The target is a TrmB family transcriptional regulator from Archaeoglobi, possibly just one domain of it, and the binder is a nanobody of 120 residues.

Target sequence: MMSIKQMAKTMDCKSFLQCFFGLNSEDVRVYEALSMGFERIEDISKFVGKKENSVYKSLQKLMISGLAYREKKVIEGGGYYFVYKPTPKSEIAREIENVLNELCEKVKSLMRDFLDSGPRLQGLRNLQ

Starting nanobody: QVQLVETGGGLVQAGGSLRLSCAASGNISSINSMGWFRQAPGKQRELVAAISSDGNTVYADSVKGRFTISRDNTKGSVYLQMNSLKPEDTAVYYCAAVVLSFSDFLRRYWGRGTQVTVSS

Here is the predicted structure of the unmutated complex.
Amino acid sequence: MMSIKQMAKTMDCKSFLQCFFGLNSEDVRVYEALSMGFERIEDISKFVGKKENSVYKSLQKLMISGLAYREKKVIEGGGYYFVYKPTPKSEIAREIENVLNELCEKVKSLMRDFLDSGPRLQGLRNLQ
Amino acid sequence: QVQLVETGGGLVQAGGSLRLSCAASGNISSINSMGWFRQAPGKQRELVAAISSDGNTVYADSVKGRFTISRDNTKGSVYLQMNSLKPEDTAVYYCAAVVLSFSDFLRRYWGRGTQVTVSS
């Protein structure tokens, strides 16, 4: 696992999604299938080359993570099926920004508390 | 942004072959997966073949064993070799690419399409 400092310099989008959302390579591949426009488990399974049960598990993980959602489609004459879609990217981006802003503010608060409690840092402050 | 241009379509007799090409331009280093879809008159656009970011290939059942997808990642190109063509393969064939980058987060791009007509 790369450090945050290294990730800030070299992180690509795939690595970010895996790290931020706790996704494995198979989950990302299922997400790619949604982005290609595959909405049914059967079609997604064909695209990623995995069994439908495995694809369903990845879809559940993506939905819990807020990266995907499903819609019920009613069949004329009775019955229904689900289609899976990627969450709109503006909504995902807003969520990521909100989480990162909250994390950033938390870290800033911790650093302020650390600086104010240490005698060595007080001496450094006076040199300025 | 990515632009896709298909070539290689045309008229061919049943049993014949065609090779479709799709050239990408723009931010091709961000292209993750590519594929071919087709749409016959009065029908929905359907998958023909796709190649994932890991190089996995998938084919529609109707074209398995007859069509072969391949890609050249350095050029951002994808190809479809179509053998043993049948009249039911007649359609407009579309190239598609999924881009995974922060600027084009999981955006799917389409080409304008190329007509394939298979006469009996």

The site on the target is largely helical, taking in Phe16 to Gln18, much of the stretch from Val28 to Met36, Lys46 to Val48, and Lys89, along with loop residues such as Lys14, Ser15 and Phe38. Numbering runs sequentially along each chain, not by an antibody scheme.

However plausible they look, all structures and binding effects here are computed, not measured. Each variant makes one or more swaps in the best nanobody so far, called the template, and is compared with it. The first template is the starting nanobody, which has no reliably modelled pose.

Is the Asn56 to Ser variant a stronger binder?

Prediction: No, it is weaker. The swap shortens a polar side chain in CDR2, but neither version docks convincingly, so contacts cannot explain the loss. The template stays.

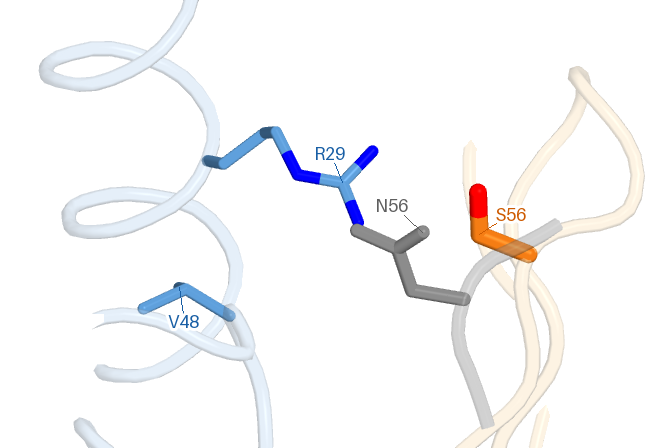
Asn56 to Ser near target Arg29 and Val48, with the old side chain gray, the new one orange and target residues blue. Only one of the repeated predictions is pictured each time, with dashes for its possible hydrogen bonds; the description keeps to bonds found in a majority of the models.

Should the variant with Asp54 to Val, Ser103 to Tyr and Phe105 to Pro be considered a downgrade from the template?

Prediction: Yes, a downgrade. CDR2 loses a charge, while CDR3 gains a bulky ring and a backbone-restricting proline. With no dependable pose before or after, the cause is unclear, and all three are dropped.

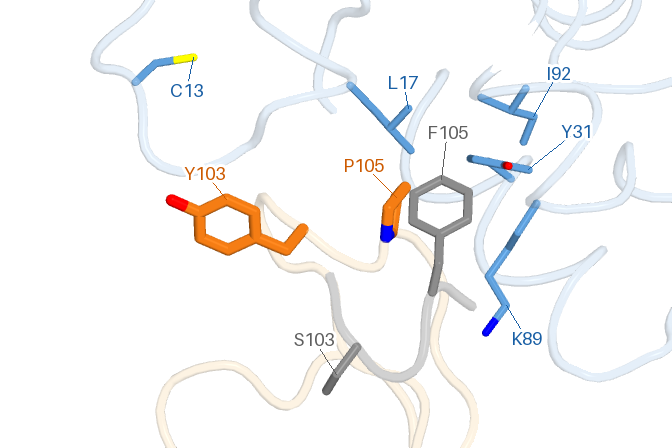
Ser103 to Tyr and Phe105 to Pro, with target Leu17, Tyr31 and Lys89.

Do Ser33 to Val and Arg108 to Phe damage the interface?

Prediction: Yes, binding likely suffers. Both swaps, in CDR1 and CDR3 respectively, replace hydrogen-bonding side chains with hydrophobic ones. Again there are no trustworthy contacts to compare, and neither is kept.

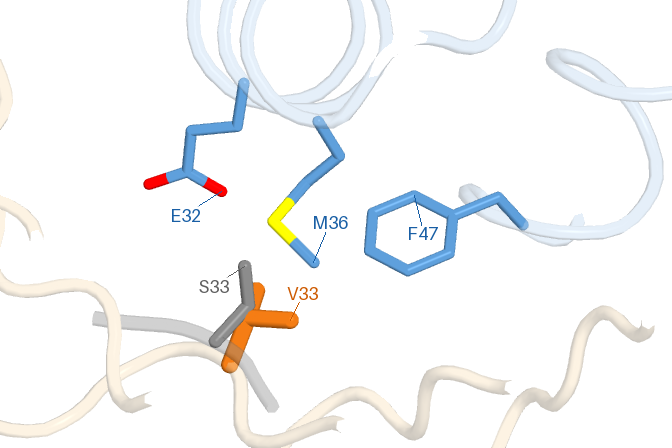
Ser33 to Val, with target Glu32, Met36 and Phe47.

What is the verdict on Leu100 to Tyr with Leu106 to Gly?

Prediction: Beneficial. A credible pose emerges from these two CDR3 swaps. Tyr100 rests against target Cys13, Lys14, Val28 and Glu32, and the backbone of Gly106 hydrogen-bonds to target Ser35. The ring may supply a broad contact while glycine lets the loop draw close, though their shares cannot be separated. Both enter the template.

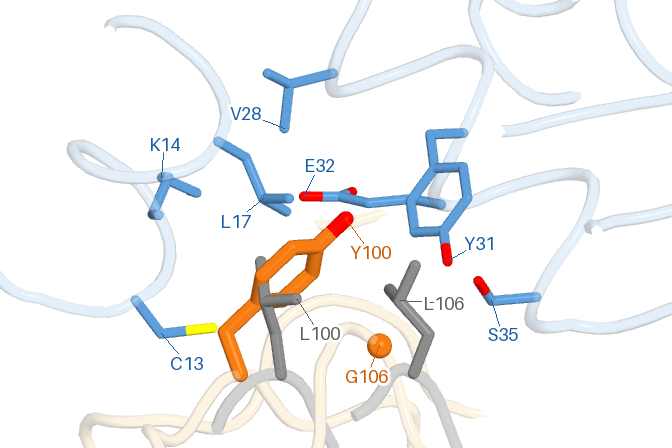
Leu100 to Tyr and Leu106 to Gly, with target Lys14, Val28, Glu32 and Ser35.

Does Phe102 to Glu make a stronger binder?

Prediction: No, it binds about as well. In CDR3, Phe102 only grazes target Cys13, and Glu only brushes Asp12 and Cys13, while the binder's Tyr100 loses touch with target Lys14. The ring apparently contributes little in this pose. The template is unchanged.

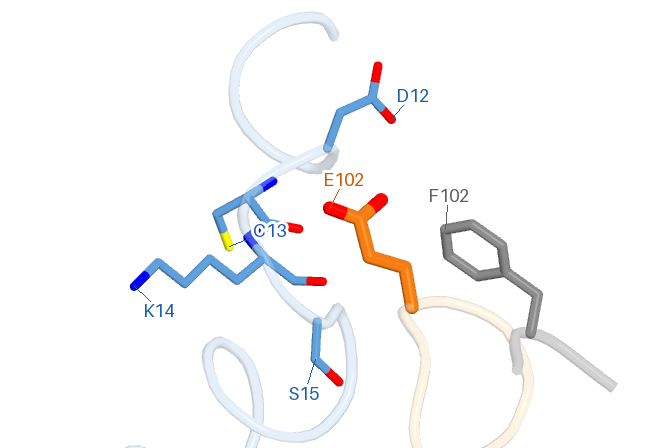
Phe102 to Glu near target Asp12 and Cys13, with the old binder laid onto the new pose.

Is the Arg108 to Tyr variant a step down from the template?

Prediction: Yes, a large one. Arg108 in CDR3 lies against target Met36 and hydrogen-bonds to its backbone, whereas the variant has no reliable pose. A rigid ring probably cannot reproduce arginine's combination of flexible reach and hydrogen-bond donors. Arg stays.

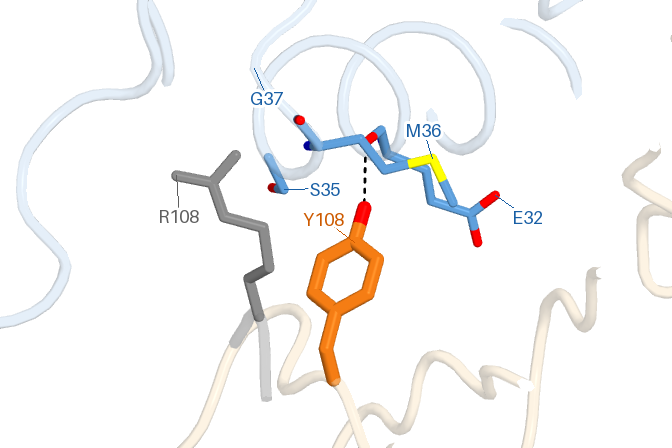
Arg108 to Tyr, with target Ser35, Met36 and Gly37.

Do Asn32 to Asp, Val98 to Leu and Arg108 to Ile harm the interface?

Prediction: Yes, binding likely suffers badly, and the pose becomes uncertain. Asn32 in CDR1 hydrogen-bonds to target Glu32, where Asp would set acid against acid. Val98 in CDR3 fits against target Ser35 and Met36, and Ile108 has no side-chain donor for the Met36 backbone. Any of the three could be responsible, and none is kept.

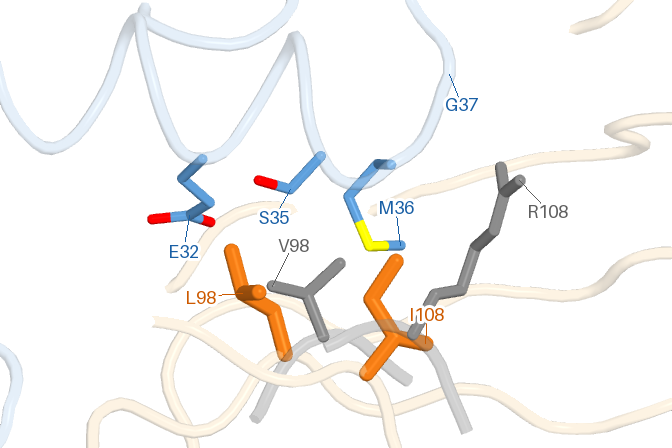
Val98 to Leu and Arg108 to Ile, with target Ser35 and Met36.

What is the verdict on Val98 to Leu with Phe102 to Ile?

Prediction: Detrimental. The variant no longer docks reliably and is set aside. Since position 102 makes little contact and tolerates Glu, suspicion falls on Leu98, which may crowd target Ser35 and Met36 where valine fits. That swap is not tested alone, however.

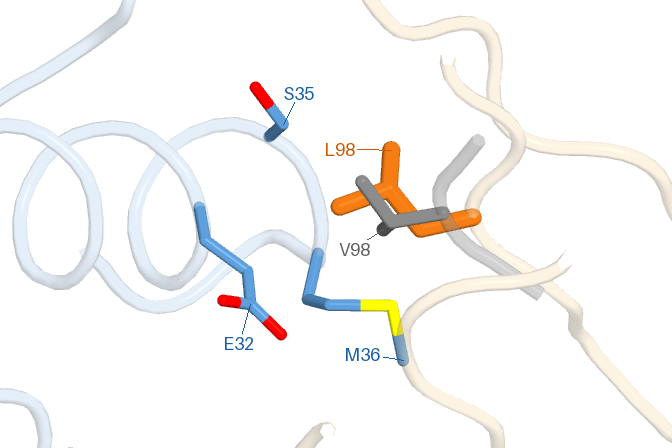
Val98 to Leu, with target Glu32, Ser35 and Met36.

Is the variant with Asp54 to Val and Gly106 to Leu a stronger binder?

Prediction: No, it is far weaker, with no convincing pose. Val cannot keep Asp54's salt bridge to target Arg29, and Leu restores bulk where Gly106's backbone meets target Ser35. Undoing the glycine may keep CDR3 from settling, but the two effects are confounded. Both swaps are dropped.

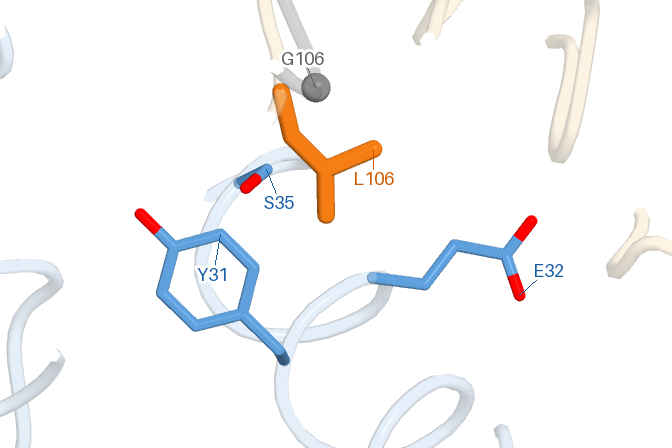
Gly106 to Leu, with target Tyr31, Glu32 and Ser35.

Should Gly35 to Asp with Phe105 to Trp count as a downgrade?

Prediction: Yes, a severe one, leaving no dependable pose. Gly35 in CDR1 just reaches target Met36, and Phe105 in CDR3 sits against target Cys13 and Leu17. A charge beside methionine or an oversized ring could each disturb the fit. The template stands.

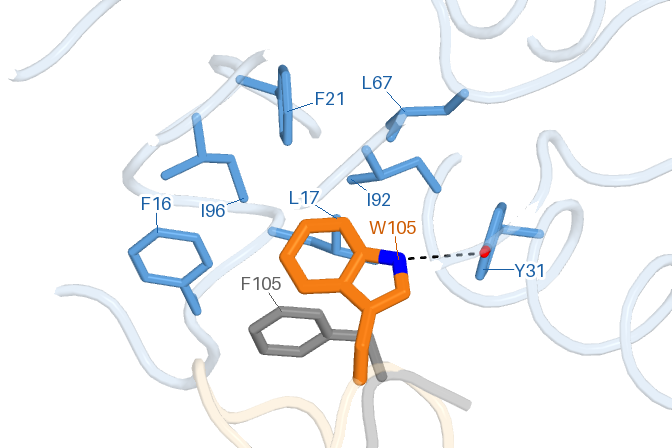
Phe105 to Trp, with target Leu17, Tyr31, Leu67 and Ile92.

Do Asp54 to Val, Tyr100 to Leu and Phe105 to Leu damage the interface?

Prediction: No, they likely benefit binding. Val54 trades the salt bridge with target Arg29 for packing against it. Leu100 contacts target Tyr31 and Glu32, giving up Cys13, Lys14 and Val28. Leu105 nestles among target Leu17, Tyr31 and Ile92, and the binder's Phe102 now reaches target Phe16.

Leucine may suit that hydrophobic patch better than a ring, though no single swap can be credited. The salt bridge seems dispensable, which points to Leu106 as the likelier problem in the earlier pairing with Val54. All three swaps join the template.

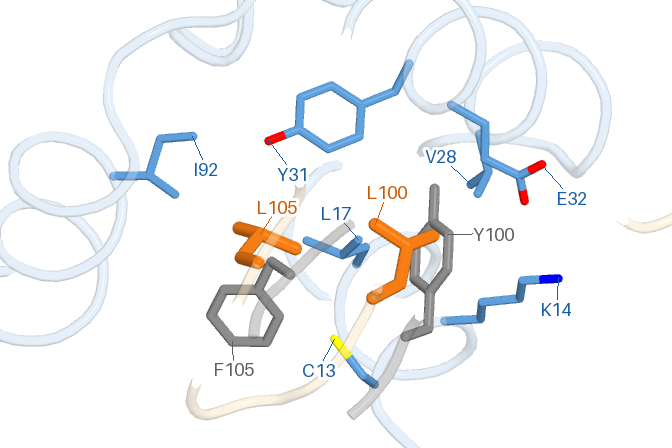
Tyr100 to Leu and Phe105 to Leu, with target Leu17, Tyr31, Glu32 and Ile92.

What is the verdict on Ser52 to Thr?

Prediction: Strongly detrimental. Ser52 in CDR2 lies against target Phe47, and with Thr the pose is no longer reliable. Threonine keeps the hydroxyl and adds only a methyl branch, which suggests there is very little room here. Ser stays.

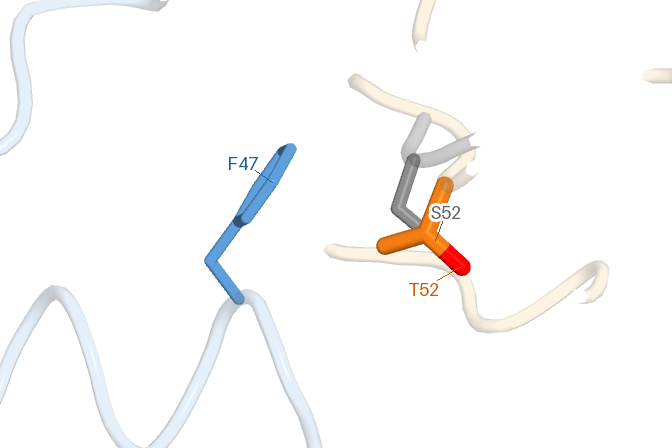
Ser52 to Thr beside target Phe47.

Does combining Leu100 to Met with Arg108 to Tyr give a stronger binder?

Prediction: No, a much weaker one that fails to dock convincingly. Leu100's contacts with target Tyr31 and Glu32 and Arg108's hold on target Met36 are both at stake. Tyr108 is very costly alone in an earlier template, so this says little about Met100. Neither is kept.

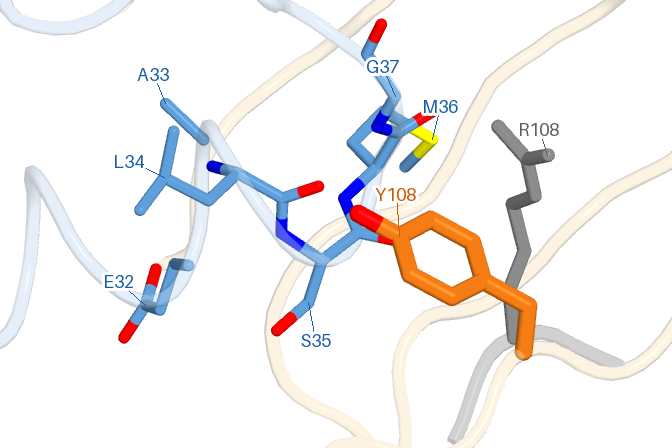
Arg108 to Tyr near target Ser35, Met36 and Gly37, with the variant laid onto the earlier design's pose.

Is the variant with Thr57 to Ile and Phe102 to Glu a downgrade?

Prediction: No, an upgrade. Position 57 in CDR2 makes no lasting target contact either way. Glu102 keeps Phe's contacts with target Asp12 and Cys13, loses Phe16 and puts its negative charge near Asp12, so the local contacts do not explain the gain.

Elsewhere, Ser52 gains a hydrogen bond to the backbone of target Phe47 and Asn56 settles against that residue, while Leu100 leaves target Tyr31. A shift in CDR2 may be responsible. Both swaps are carried forward.

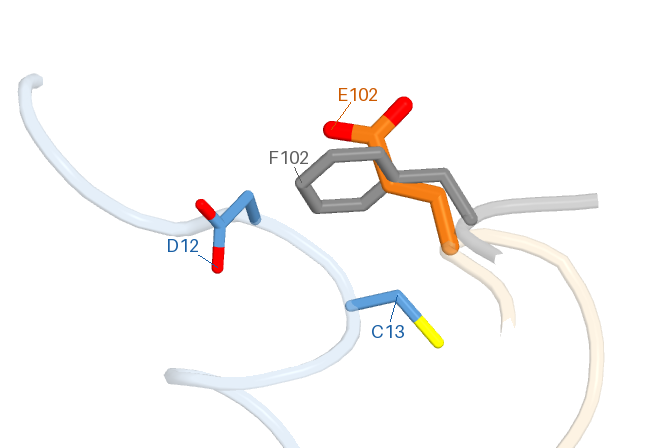
Phe102 to Glu near target Asp12 and Cys13, with the old binder laid onto the new pose.

Does Glu102 to Arg damage the interface?

Prediction: No, it likely helps binding. The like-charge pairing with target Asp12 becomes a salt bridge, and Arg102's backbone hydrogen-bonds to the backbones of target Lys14 and Phe16. Leu105 also picks up target Gln18 and Leu23, and Arg107 meets target Lys89. Removing the repulsion plausibly lets CDR3 seat more closely. Arg102 enters the template.

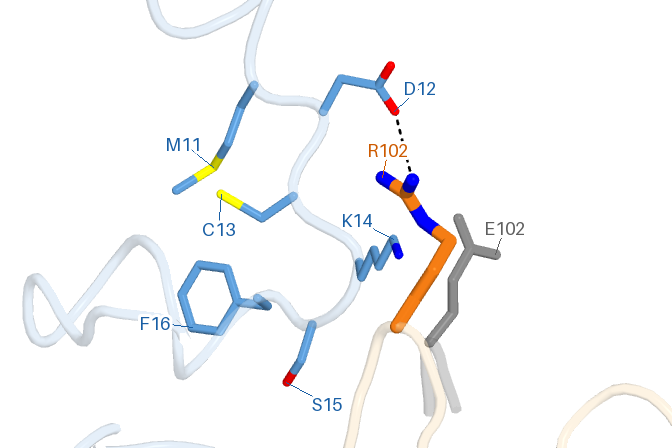
Glu102 to Arg, with target Asp12, Lys14 and Phe16.

What is the verdict on Ser53 to Val, Asn56 to Gln and Gly106 to Trp?

Prediction: Strongly detrimental, with no credible pose. Val cannot make Ser53's hydrogen bond to target Glu32. Gln may overreach Asn56's bonds to the backbone of target Phe47 and Val48, and Trp adds bulk where Gly106's backbone now bonds to target Lys89. The blame cannot be divided, and all are dropped.

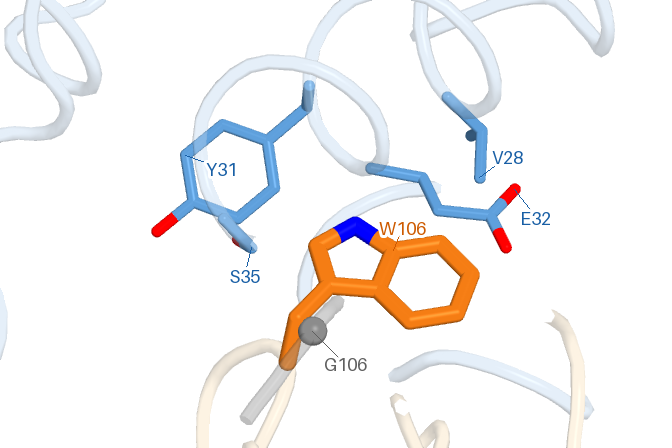
Gly106 to Trp, with target Tyr31, Glu32 and Ser35.

Is the variant with Ser52 to Tyr and Val58 to Ile a stronger binder?

Prediction: No, it is far weaker and loses its well-defined pose. Both swaps enlarge CDR2 side chains, Ser52 against target Phe47 and Val58 against target Phe38, Lys46 and Phe47. Since even Thr is poorly tolerated at 52, Tyr is the likelier cause. The template stays.

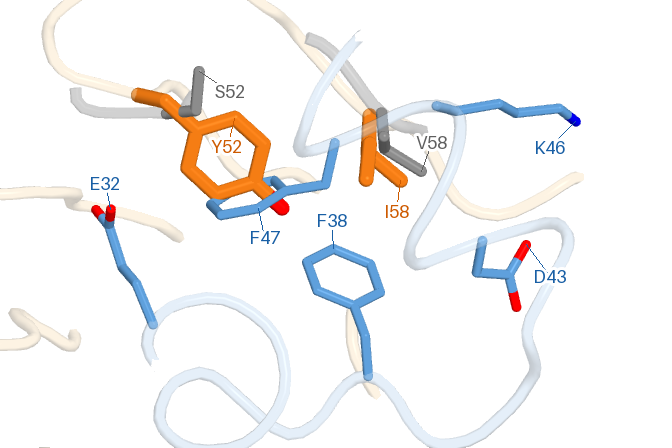
Ser52 to Tyr and Val58 to Ile near target Phe38, Lys46 and Phe47, with the variant laid onto the earlier design's pose.

Should Leu100 to Tyr be considered a downgrade from the template?

Prediction: No, an upgrade. Leu100 by now only skims target Val28, whereas Tyr lies against Lys14, Ser15 and Val28 and hydrogen-bonds to Gln18. Ser101 gains a backbone bond to target Ser15, and Asn32 gains contact with target Glu32. These gains seem to outweigh losing Arg102's salt bridge and Ser33's backbone bond to target Glu32. The earlier move from Tyr to Leu may thus have owed its success to the accompanying swaps. Tyr100 is kept.

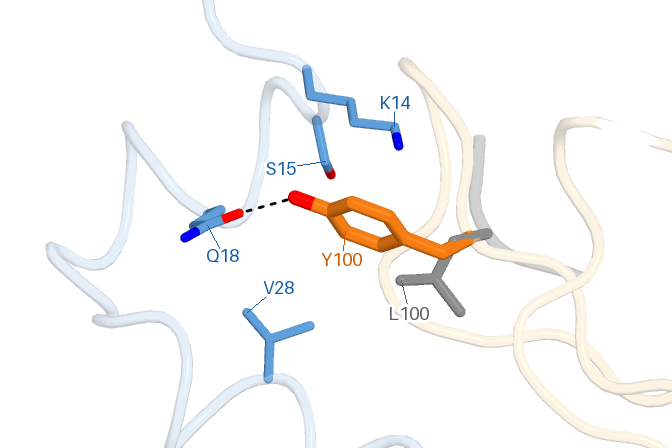
Leu100 to Tyr, with target Lys14, Ser15, Gln18 and Val28.

That variant is the best overall, with a confidently modelled interface and far better predicted binding than the start. It carries Val54, Ile57, Tyr100, Arg102, Leu105 and Gly106.

Final nanobody: QVQLVETGGGLVQAGGSLRLSCAASGNISSINSMGWFRQAPGKQRELVAAISSVGNIVYADSVKGRFTISRDNTKGSVYLQMNSLKPEDTAVYYCAAVVYSRSDLGRRYWGRGTQVTVSS

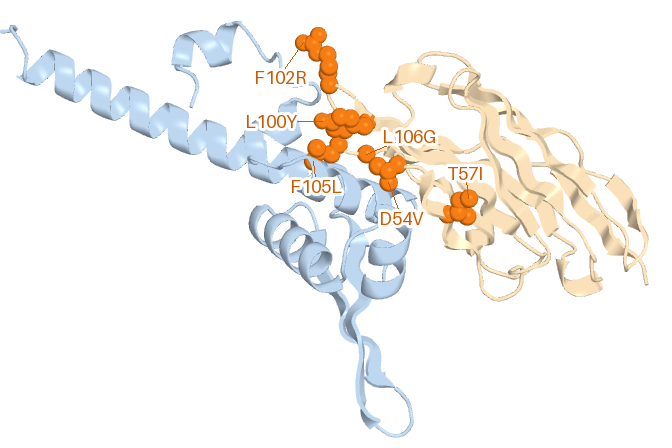
The whole final complex, with the target pale blue, the binder pale orange and side chains that differ from the start as orange spheres.

For this target, the predictions favor a CDR3 that combines packing with backbone hydrogen bonds. They favor Tyr at 100, whose ring and hydroxyl suit target Lys14, Ser15, Gln18 and Val28, and Arg over Glu at 102, though its salt bridge does not persist. Arg108 holds target Met36, and Asp104 pairs with target Lys89. With less direct evidence, they favor Leu at 105 among target Leu17, Leu23, Tyr31 and Leu67, Gly at 106 and a compact Val at 98.

In CDR1 and CDR2, the modelled interface rests on small polar side chains: Ser33 and Ser53 bond to target Glu32, and Ser52 and Asn56 to the backbone around target Phe47. Binder Phe37, Leu47, Ala50 and Val58 cover the hydrophobic surface of target Met36, Phe38 and Phe47. The predictions argue most clearly against enlarging Ser52 or replacing Arg108, and more tentatively against added bulk at 98, 105 and 106 or an acid facing target Glu32.